# Substitutions in a minibinder against RnfG

The surface that the binder covered on the electron transport complex protein RnfG, from the PVC group, combined helical segments, a strand and adjoining loops. It presented a mixture of hydrophobic, small polar and charged side chains.

Target sequence, possibly one domain of the protein: MEKPKIVICIGSSCFSRGNTKNVEIAEKYLEENGYKDEVDVDLSGSLCQGHCAEGPIVVINDRIYTKVDTGLMLDLLRQALPPKEQKK

Starting minibinder, 63 residues: ESTNKIKREIFKRIIREFSKKIDKIKAESADKDDDEVQKLIDALYDEFLKKFNKAVEEEMKKS

Predicted structure:
């Protein structure tokens, strides 16, 4: 089975725009939903390639997402990695 | 057991501290020039990279 891959930009521009919070959210989501070892998370400082103004940048399964705030990060995680546990 | 797994564990450990520092800089500098705020964050980013890279190197030596 291929692992889903998440690339989160940690370049200085994305760092200052708050992508560190997206990393925290992604790691927490993976751990809480049992995906910790099932997803390949890559932290790259050179991901932007001229897209720094559209940061924060996150790549999920080779799809590039721009202007990713914490809410969008959660939505993307839920779409790519549906929750395994259900609670009312 | 890849280098990526090591980076993730170290990043989790370090990023909490640095995320708090970023939030503090932004909160204290809401009325300041964006260039001044960016210089403070750039310095913090440089410190982050040094800590991160050193921790990765040390962890790989334990293997």
């Amino acid at each position: 089975m291929e692992k889903p891959k998440i690339v989160i930009c940690i370049g200085s521009s994305c760092f200052s725009r708050g992508n560190t919070k997206n990393v925290e959210i992604a790691e927490k989501y993976l751990e809480e939903n049992g995906y910790k070892d099932e997803v390949d998370v890559d932290l790259s400082g050179s991901l932007c390639q001229g897209h720094c103004a559209e940061g924060p940048i996150v790549v999920i399964n080779d799809r590039i997402y721009t202007k990713v705030d914490t809410g969008l990060m959660l939505d993307l995680l839920r779409q790519a990695l549906p929750p395994k546990e259900q609670k009312k | 057991e890849s280098t990526n797994k090591i980076k993730r564990e170290i990043f989790k450990r370090i990023i909490r501290e640095f995320s708090k520092k970023i939030d503090k800089i932004k909160a204290e500098s809401a009325d300041k020039d964006d260039d001044e705020v960016q210089k403070l964050i750039d310095a913090l980013y440089d410190e982050f990279l040094k800590k991160f890279n050193k921790a990765v190197e040390e962890e790989m030596k334990k293997s």

All structures were computed, so every effect on binding is a prediction and not a measurement. At each step, a script made substitutions in the baseline, meaning the best design up to that point.

## Step 1: E1S/S19E/Y45H

The starting binder could not be placed reliably on the target, so its Glu1 (N-terminus), Ser19 (helix 1) and Tyr45 (helix 2) had no assignable contacts. The variant brought a predicted gain in affinity and became the baseline.

His45 hydrogen-bonded to the backbone of target Ile10 and Ser12 and lay against Gly11, Ser12 and Phe15. Ser1 made a backbone hydrogen bond to target Asp40, while Glu19 sat near the like-charged target Glu24. The compact histidine may have anchored helix 2, although this step did not isolate it.

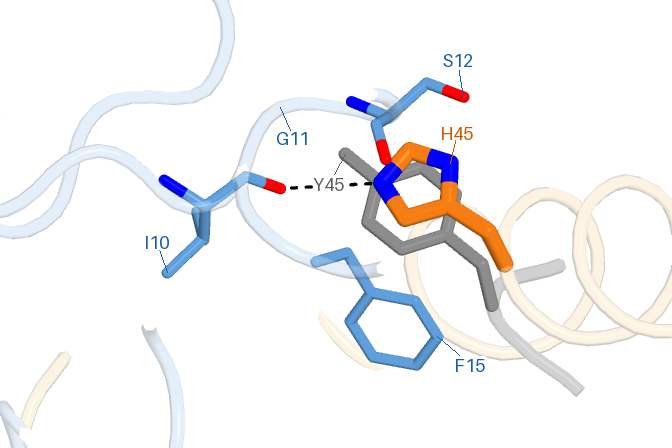
Y45H beside target Ile10, Gly11, Ser12 and Phe15, with the old side chain gray, the new one orange and target residues blue. Here and below, any dashes link polar atoms that lie close in one sampled model; only those that persist from model to model count as bonds in the text.

## Step 2: S2M/K20R

Binder Ser2 and Lys20, in helix 1, had no lasting contact with the target. S2M/K20R left predicted binding about as potent as before, and the baseline was kept. Neither new side chain engaged the target, which probably explained the tie.

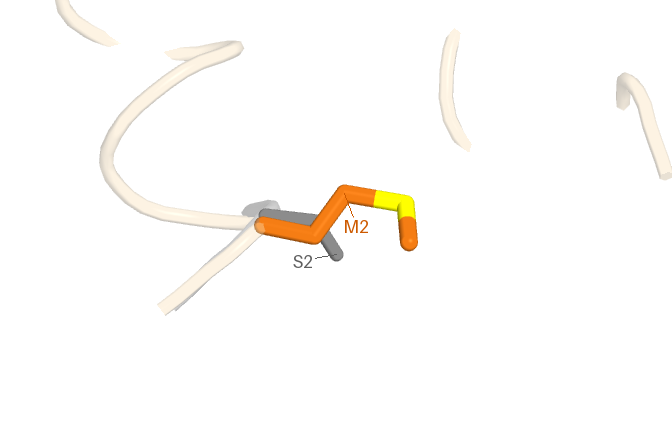
S2M, with no target residue near enough to draw.

## Step 3: K12R/D35A

Binder Lys12 in helix 1 grazed target Glu27, and Asp35 in helix 2 had no regular partner. The variant's modeled association was on par with the baseline, so it was not adopted. Arg12 formed a salt bridge with target Glu27, while Ala35 stayed off the interface. Exposed charge pairs often gain little over contact with water, which may have applied here.

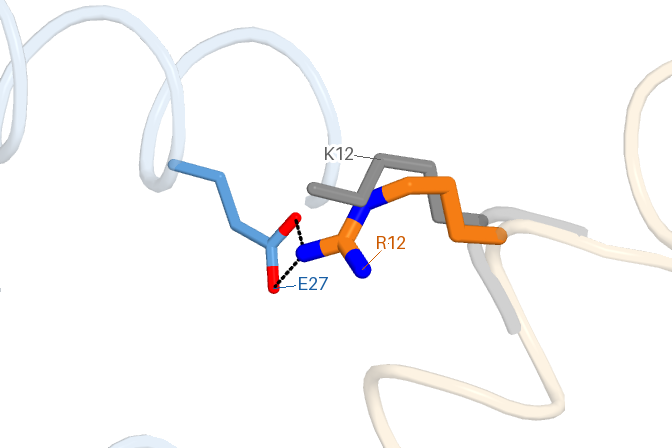
K12R beside target Glu27.

## Step 4: K5A/F11M

In helix 1, Lys5 formed a salt bridge with target Asp37, and Phe11 rested on target Thr20, Val23 and Leu43. In the model, K5A/F11M appeared to leave the design better at binding, and both substitutions were carried forward.

Ala5 had no stable contact, and Met11 lay against target Ile10 and Leu43. Binder Arg8 moved its hydrogen bond from the backbone of target Val41 to that of Lys36. Binder Ile15 reached target Val23, and binder Lys12 came near the like-charged target Lys36. Flexible methionine may have let the helix settle more comfortably than a rigid ring did.

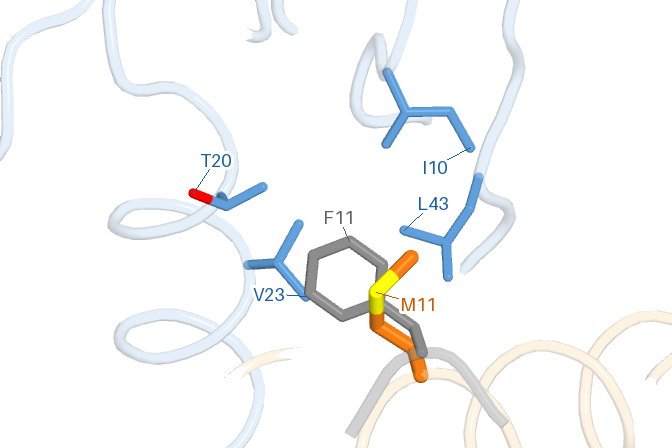
F11M among target Ile10, Thr20, Val23 and Leu43.

## Step 5: N4Q/L44Y/L49H

Asn4 in helix 1 hydrogen-bonded to target Asp40 and touched Val41 and Asp42. In helix 2, Leu44 contacted target Phe15, and Leu49 target Ile10. Predicted binding went down, and the baseline stood.

The variant had no dependable placement, so its contacts offered no explanation. Putting polar rings against hydrophobic partners was a plausible cost, as was lengthening residue 4.

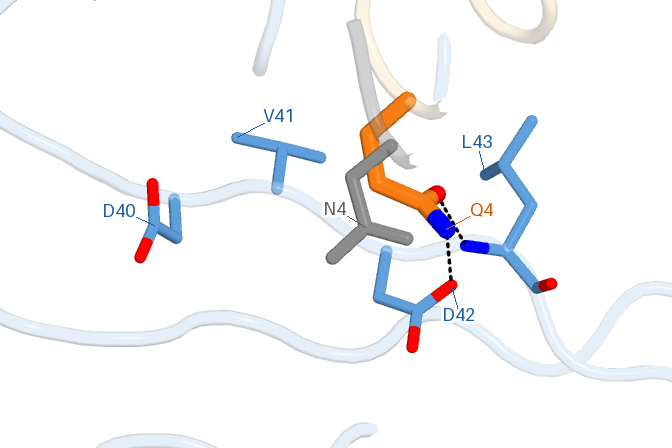
N4Q beside target Asp40, Val41, Asp42 and Leu43.

## Step 6: N4I/E19F/I41V/H45R

Binder Asn4 bonded to target Asp40, and Glu19 touched target Thr20 and bonded to the Lys21 backbone. In helix 2, Ile41 lay on target Phe15 and Ser16, while His45 held the target backbone at Ile10 and Ser12. The computed strength of binding shrank sharply, and the variant was dropped.

No reliable pose emerged. Three hydrogen-bonding side chains had been replaced together, so none could be blamed alone.

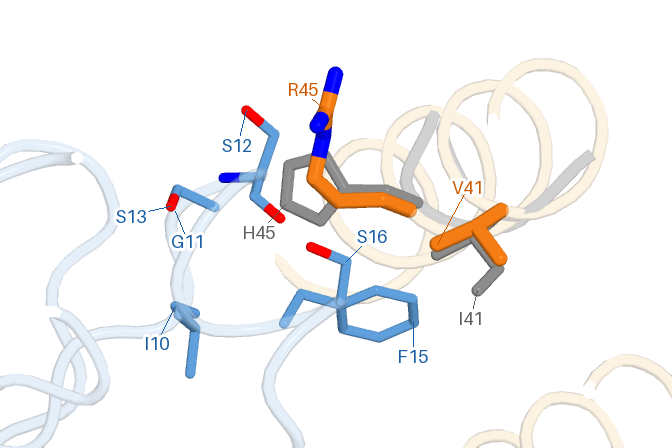
H45R and I41V laid onto the earlier pose, with target Ile10, Gly11, Ser12, Ser13, Phe15 and Ser16.

## Step 7: H45K

Only binder His45 changed, the residue bonded to the backbone of target Ile10 and Ser12. H45K gave a large predicted loss of affinity and was discarded.

The binder could no longer be positioned with confidence. Lysine can donate hydrogen bonds, so the site probably needed the particular size and nitrogen arrangement of the histidine ring.

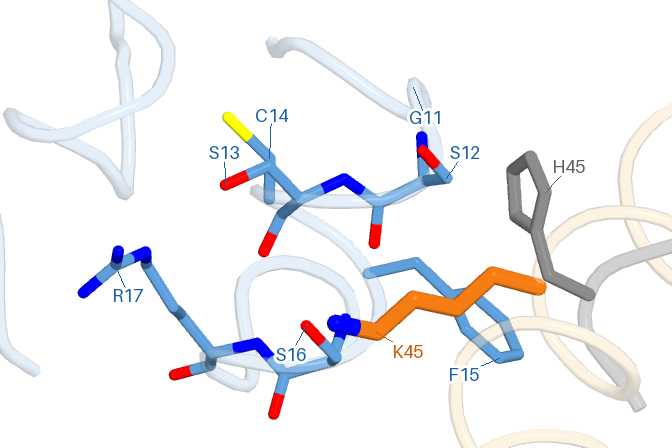
H45K laid onto the earlier pose, with target residues Gly11 through Arg17.

## Step 8: I22L

Ile22 in helix 1 leaned on target Phe15. I22L was predicted to make the binder more potent at binding, and it entered the baseline. Leu22 touched the same residue, so the contacts did not explain the gain. Leucine's greater helix propensity or its different branching may have helped.

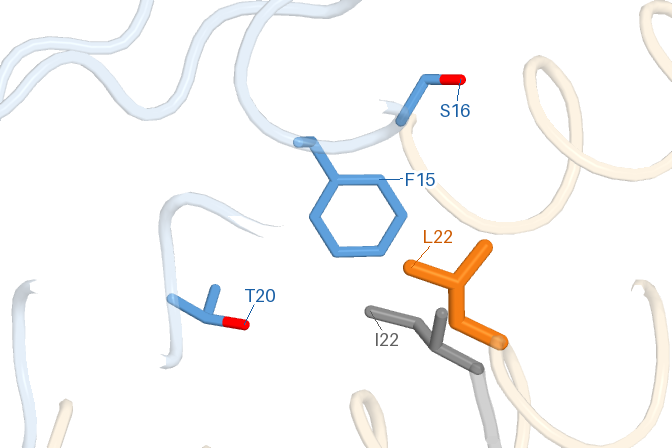
I22L near target Phe15, Ser16 and Thr20.

## Step 9: R8W/E19Y/L49V

Arg8 in helix 1 formed a salt bridge with target Glu27 and bonded to the backbone of Lys36 and Val39. Binder Glu19 bonded to target Thr20 and Lys21, and Leu49 touched target Ile10. Modeled association was strongly disfavored relative to the baseline, which was retained.

Trp8 spread over target Val23, Ala26, Glu27, Val41 and Leu43, and Tyr19 touched target Lys21 and Glu24, but neither kept the polar bonds. Val49 lost target Ile10, and binder Ser1 lost target Asp40. The added nonpolar contact apparently could not repay these losses.

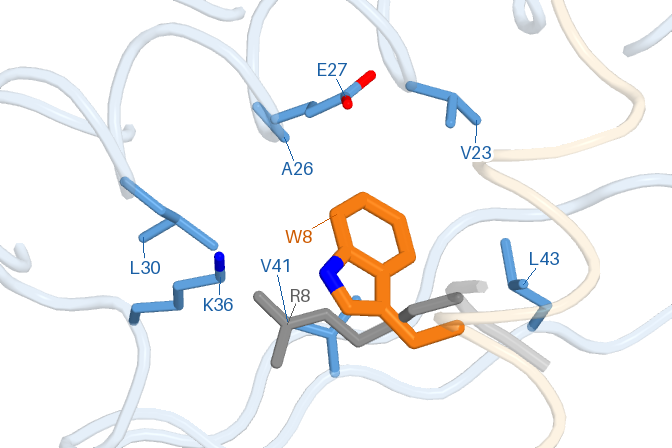
R8W among target Val23, Ala26, Glu27, Leu30, Lys36, Val41 and Leu43.

## Step 10: I15V/E19K/H45T

Ile15 in helix 1 sat against target Thr20, Val23 and Glu24. Binder Glu19 bonded to target Thr20 and Lys21, and His45 to target Ile10 and Ser12. In the model, the variant appeared far worse at binding and was set aside.

It had no trustworthy pose. Losing histidine may have been enough, as in step 7, though the other substitutions could have contributed.

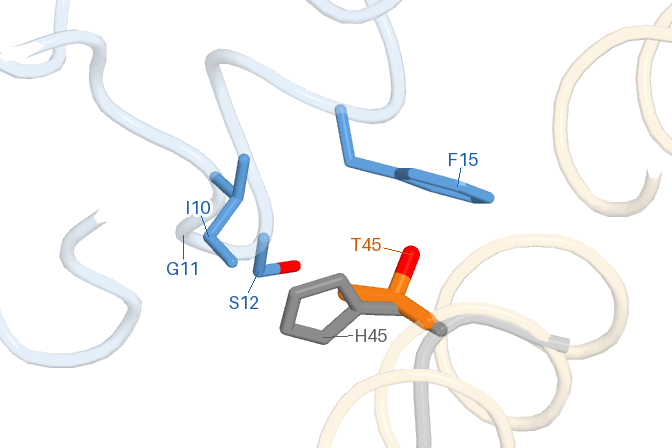
H45T laid onto the earlier pose, with target Ile10, Gly11, Ser12 and Phe15.

## Step 11: K7R/I15V/H45F/F48Q

Lys7 in helix 1 paired with target Asp42 and bonded to the Leu43 backbone, while Phe48 in helix 2 covered target Ile10 and Phe15. Binder Ile15 and His45 had the contacts described in step 10. Predicted binding fell steeply, leaving the baseline unchanged.

Placement was again uncertain. Phenylalanine kept a ring at position 45 but lacked histidine's hydrogen-bonding nitrogens, and Gln48 removed hydrophobic surface. Both were likely costs.

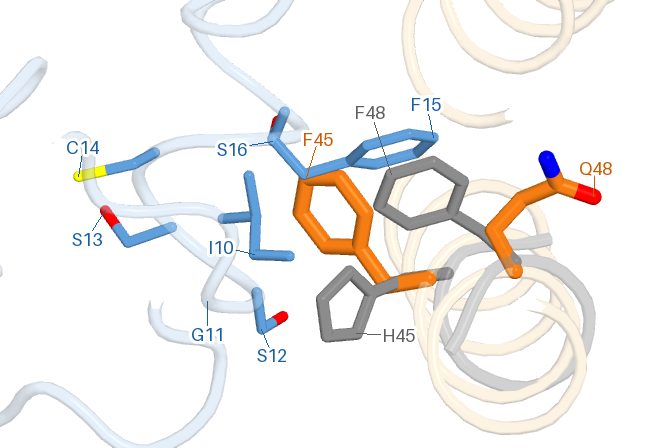
H45F and F48Q laid onto the earlier pose, with target residues Ile10 through Ser16.

## Step 12: F18W/F52M

Phe18 in helix 1 had no persistent contact, whereas Phe52 in helix 2 spanned target Ile10 and Leu43. The expected strength of binding shrank greatly, and neither substitution was kept.

Trp18 only brushed target Phe15, and Met52 held target Leu43 but lost Ile10. Binder Ser1 and Asn4 also lost contacts along the target strand, although Asn4 now pressed against Asp40. A ring at position 52 may have bridged the hydrophobic patch better, but the bulkier Trp18 could also have interfered.

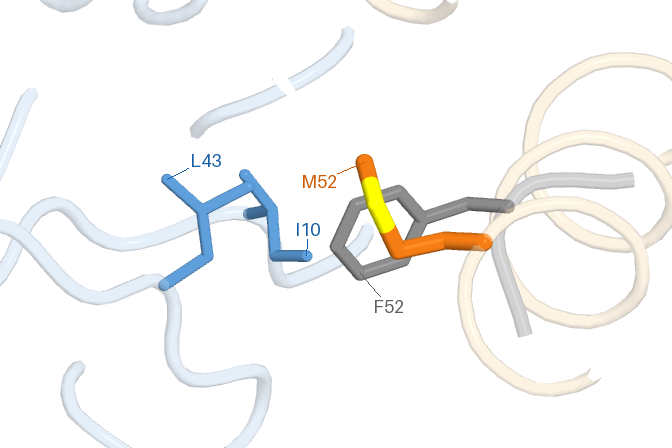
F52M beside target Ile10 and Leu43.

## Step 13: D33S/L49M

Asp33, in the binder's loop, lay off the interface, and Leu49 touched target Ile10. D33S/L49M yielded a predicted affinity gain and became the baseline.

Ser33 remained unengaged and Met49 still met target Ile10, so the contacts gave no clear cause. Methionine may have fitted more closely, or serine may have suited the loop.

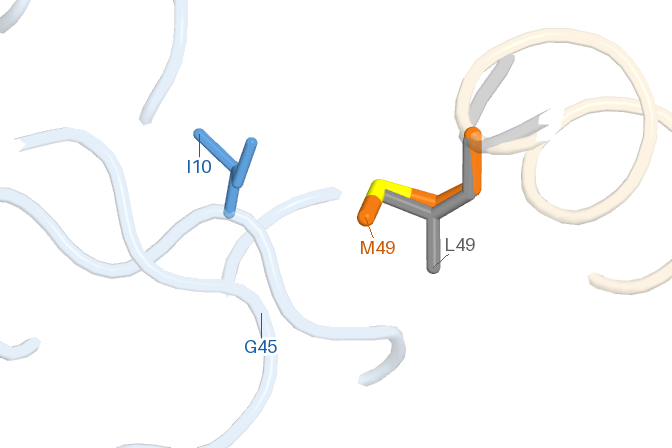
L49M near target Ile10 and Gly45.

## Step 14: S29N

Binder Ser29, also in the loop, had no consistent target partner. S29N was predicted to leave binding about equally potent and was not carried forward. Asn29 found no partner either, and a new hydrogen bond from binder Gln38 to target Ser16 brought no evident benefit.

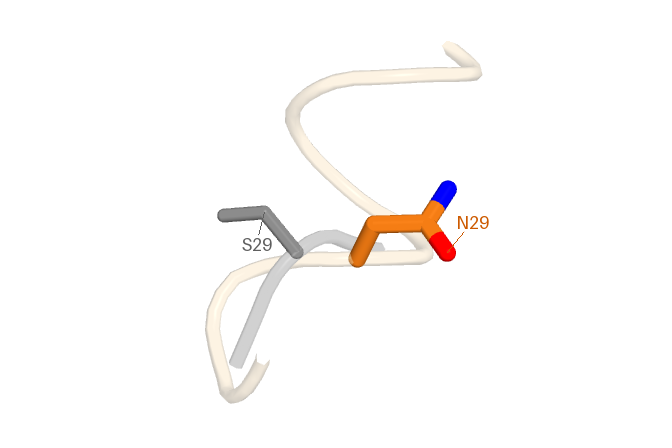
S29N, with no target residue close enough to show.

## Step 15: M11F

Binder Met11, which lay on target Ile10 and Leu43, reverted to phenylalanine. Computed association was heavily disfavored, and the baseline kept methionine.

Phe11 returned to target Thr20, Val23 and Leu43, giving up Ile10. Binder Arg8 traded its bonds to the backbone of target Lys36 and Val39 for one to Val41. This reversal isolated position 11 and suggested that methionine helped both locally and by letting Arg8 reach the target loop.

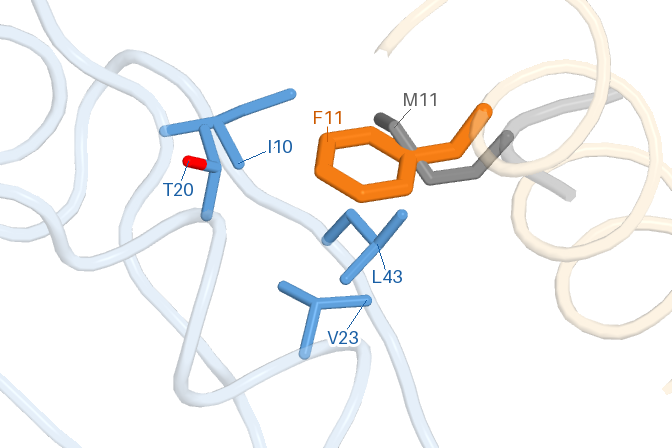
M11F among target Ile10, Thr20, Val23 and Leu43.

## Step 16: N4A/F18D

Binder Asn4 bonded to target Asp40 and touched Val41 and Asp42, while Phe18 skimmed target Phe15. The modeled variant appeared much worse at binding and was rejected.

Ala4 retained only target Asp42, Asp18 made no lasting contact, and binder Arg8 lost its bond to target Val39. Either the missing hydrogen bonds or a new charge near hydrophobic surface could have been responsible.

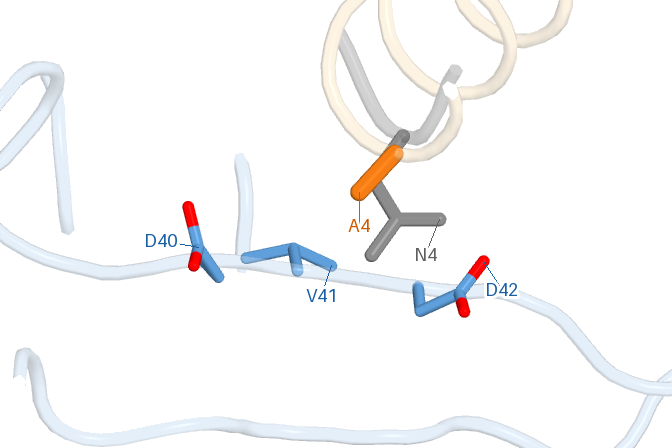
N4A beside target Asp40, Val41 and Asp42.

## Step 17: N4K/E19Q

Binder Asn4 bonded to target Asp40, and Glu19 to target Thr20 and the Lys21 backbone, close to the like-charged Glu24. Predicted binding dropped markedly, so the baseline stayed.

Lys4 formed a salt bridge with target Asp40, and Gln19 bonded to target Glu24 and the Thr20 backbone. However, position 4 lost target Val41, position 19 lost target Lys21, and binder Lys7 lost its bond to the target Leu43 backbone. Better charge matching seemingly did not make up for a disturbed fit.

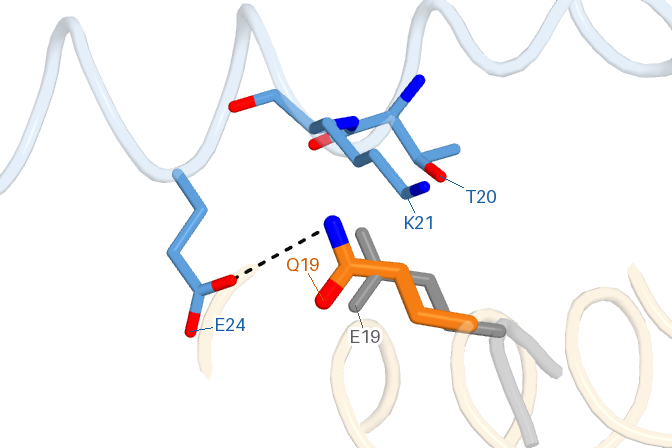
E19Q beside target Thr20, Lys21 and Glu24.

## Step 18: E9R/R16F/D34E/A43P

Glu9 and Arg16 in helix 1, and Asp34 and Ala43 in helix 2, all lacked stable target contacts. The predicted strength of binding grew, and all four substitutions were kept.

None of the new residues engaged the target. Binder Gln38 gained hydrogen bonds to target Ser12 and Ser16, while binder Asp23 lost a salt bridge with target Lys21. The effect was presumably indirect, perhaps a proline-induced bend in helix 2, but no single cause was isolated.

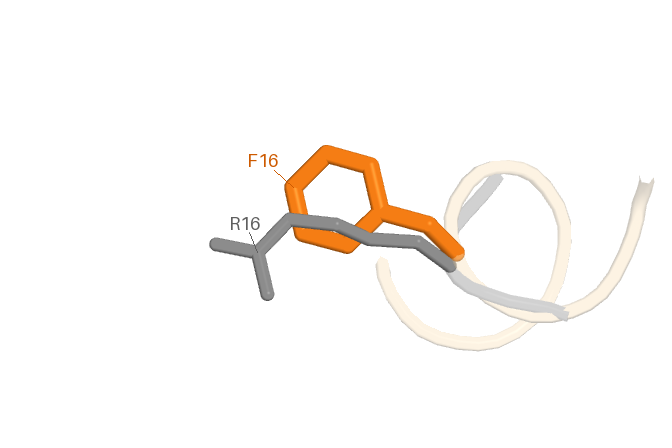
R16F, with no target residue within drawing range.

## The final design and what the predictions favored

The step 18 design was the best overall, with a confidently modeled interface and far better predicted binding than the start. It carried E1S/K5A/E9R/F11M/R16F/S19E/I22L/D33S/D34E/A43P/Y45H/L49M.

Final sequence: SSTNAIKRRIMKRIIFEFEKKLDKIKAESADKSEDEVQKLIDPLHDEFMKKFNKAVEEEMKKS

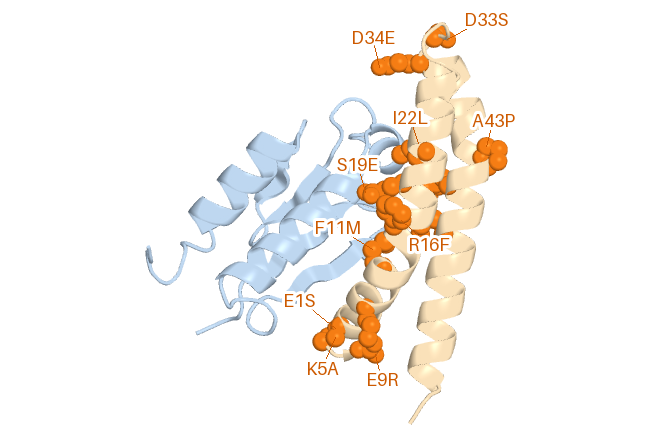
The final complex, with the target pale blue, the binder pale orange and side chains that differ from the start as orange spheres.

The predictions most clearly favored histidine at binder position 45, bonded to the backbone of target Ile10 and Ser12. Every design with another residue there lacked a reliable pose, although only lysine was tested alone. Single substitutions also supported methionine over phenylalanine at 11, against target Ile10 and Leu43, and leucine over isoleucine at 22, against target Phe15.

Evidence elsewhere came from combined substitutions and was less certain. The favored binders covered target Ile10, Phe15 and Leu43 with hydrophobic Ile41, Leu44, Phe48, Met49 and Phe52, and target Val23 with Ile15. Around this core they kept specific polar bonds: Asn4 to target Asp40, Lys7 to target Asp42, Arg8 to target Glu27 and the loop backbone, and Glu19 to target Thr20 and Lys21.

The predictions argued against replacing binder His45, restoring phenylalanine at 11, making the hydrophobic face polar, or trading the hydrogen bonds at 4, 8 and 19 for hydrophobic bulk. An extra salt bridge at the rim was not enough to improve predicted binding.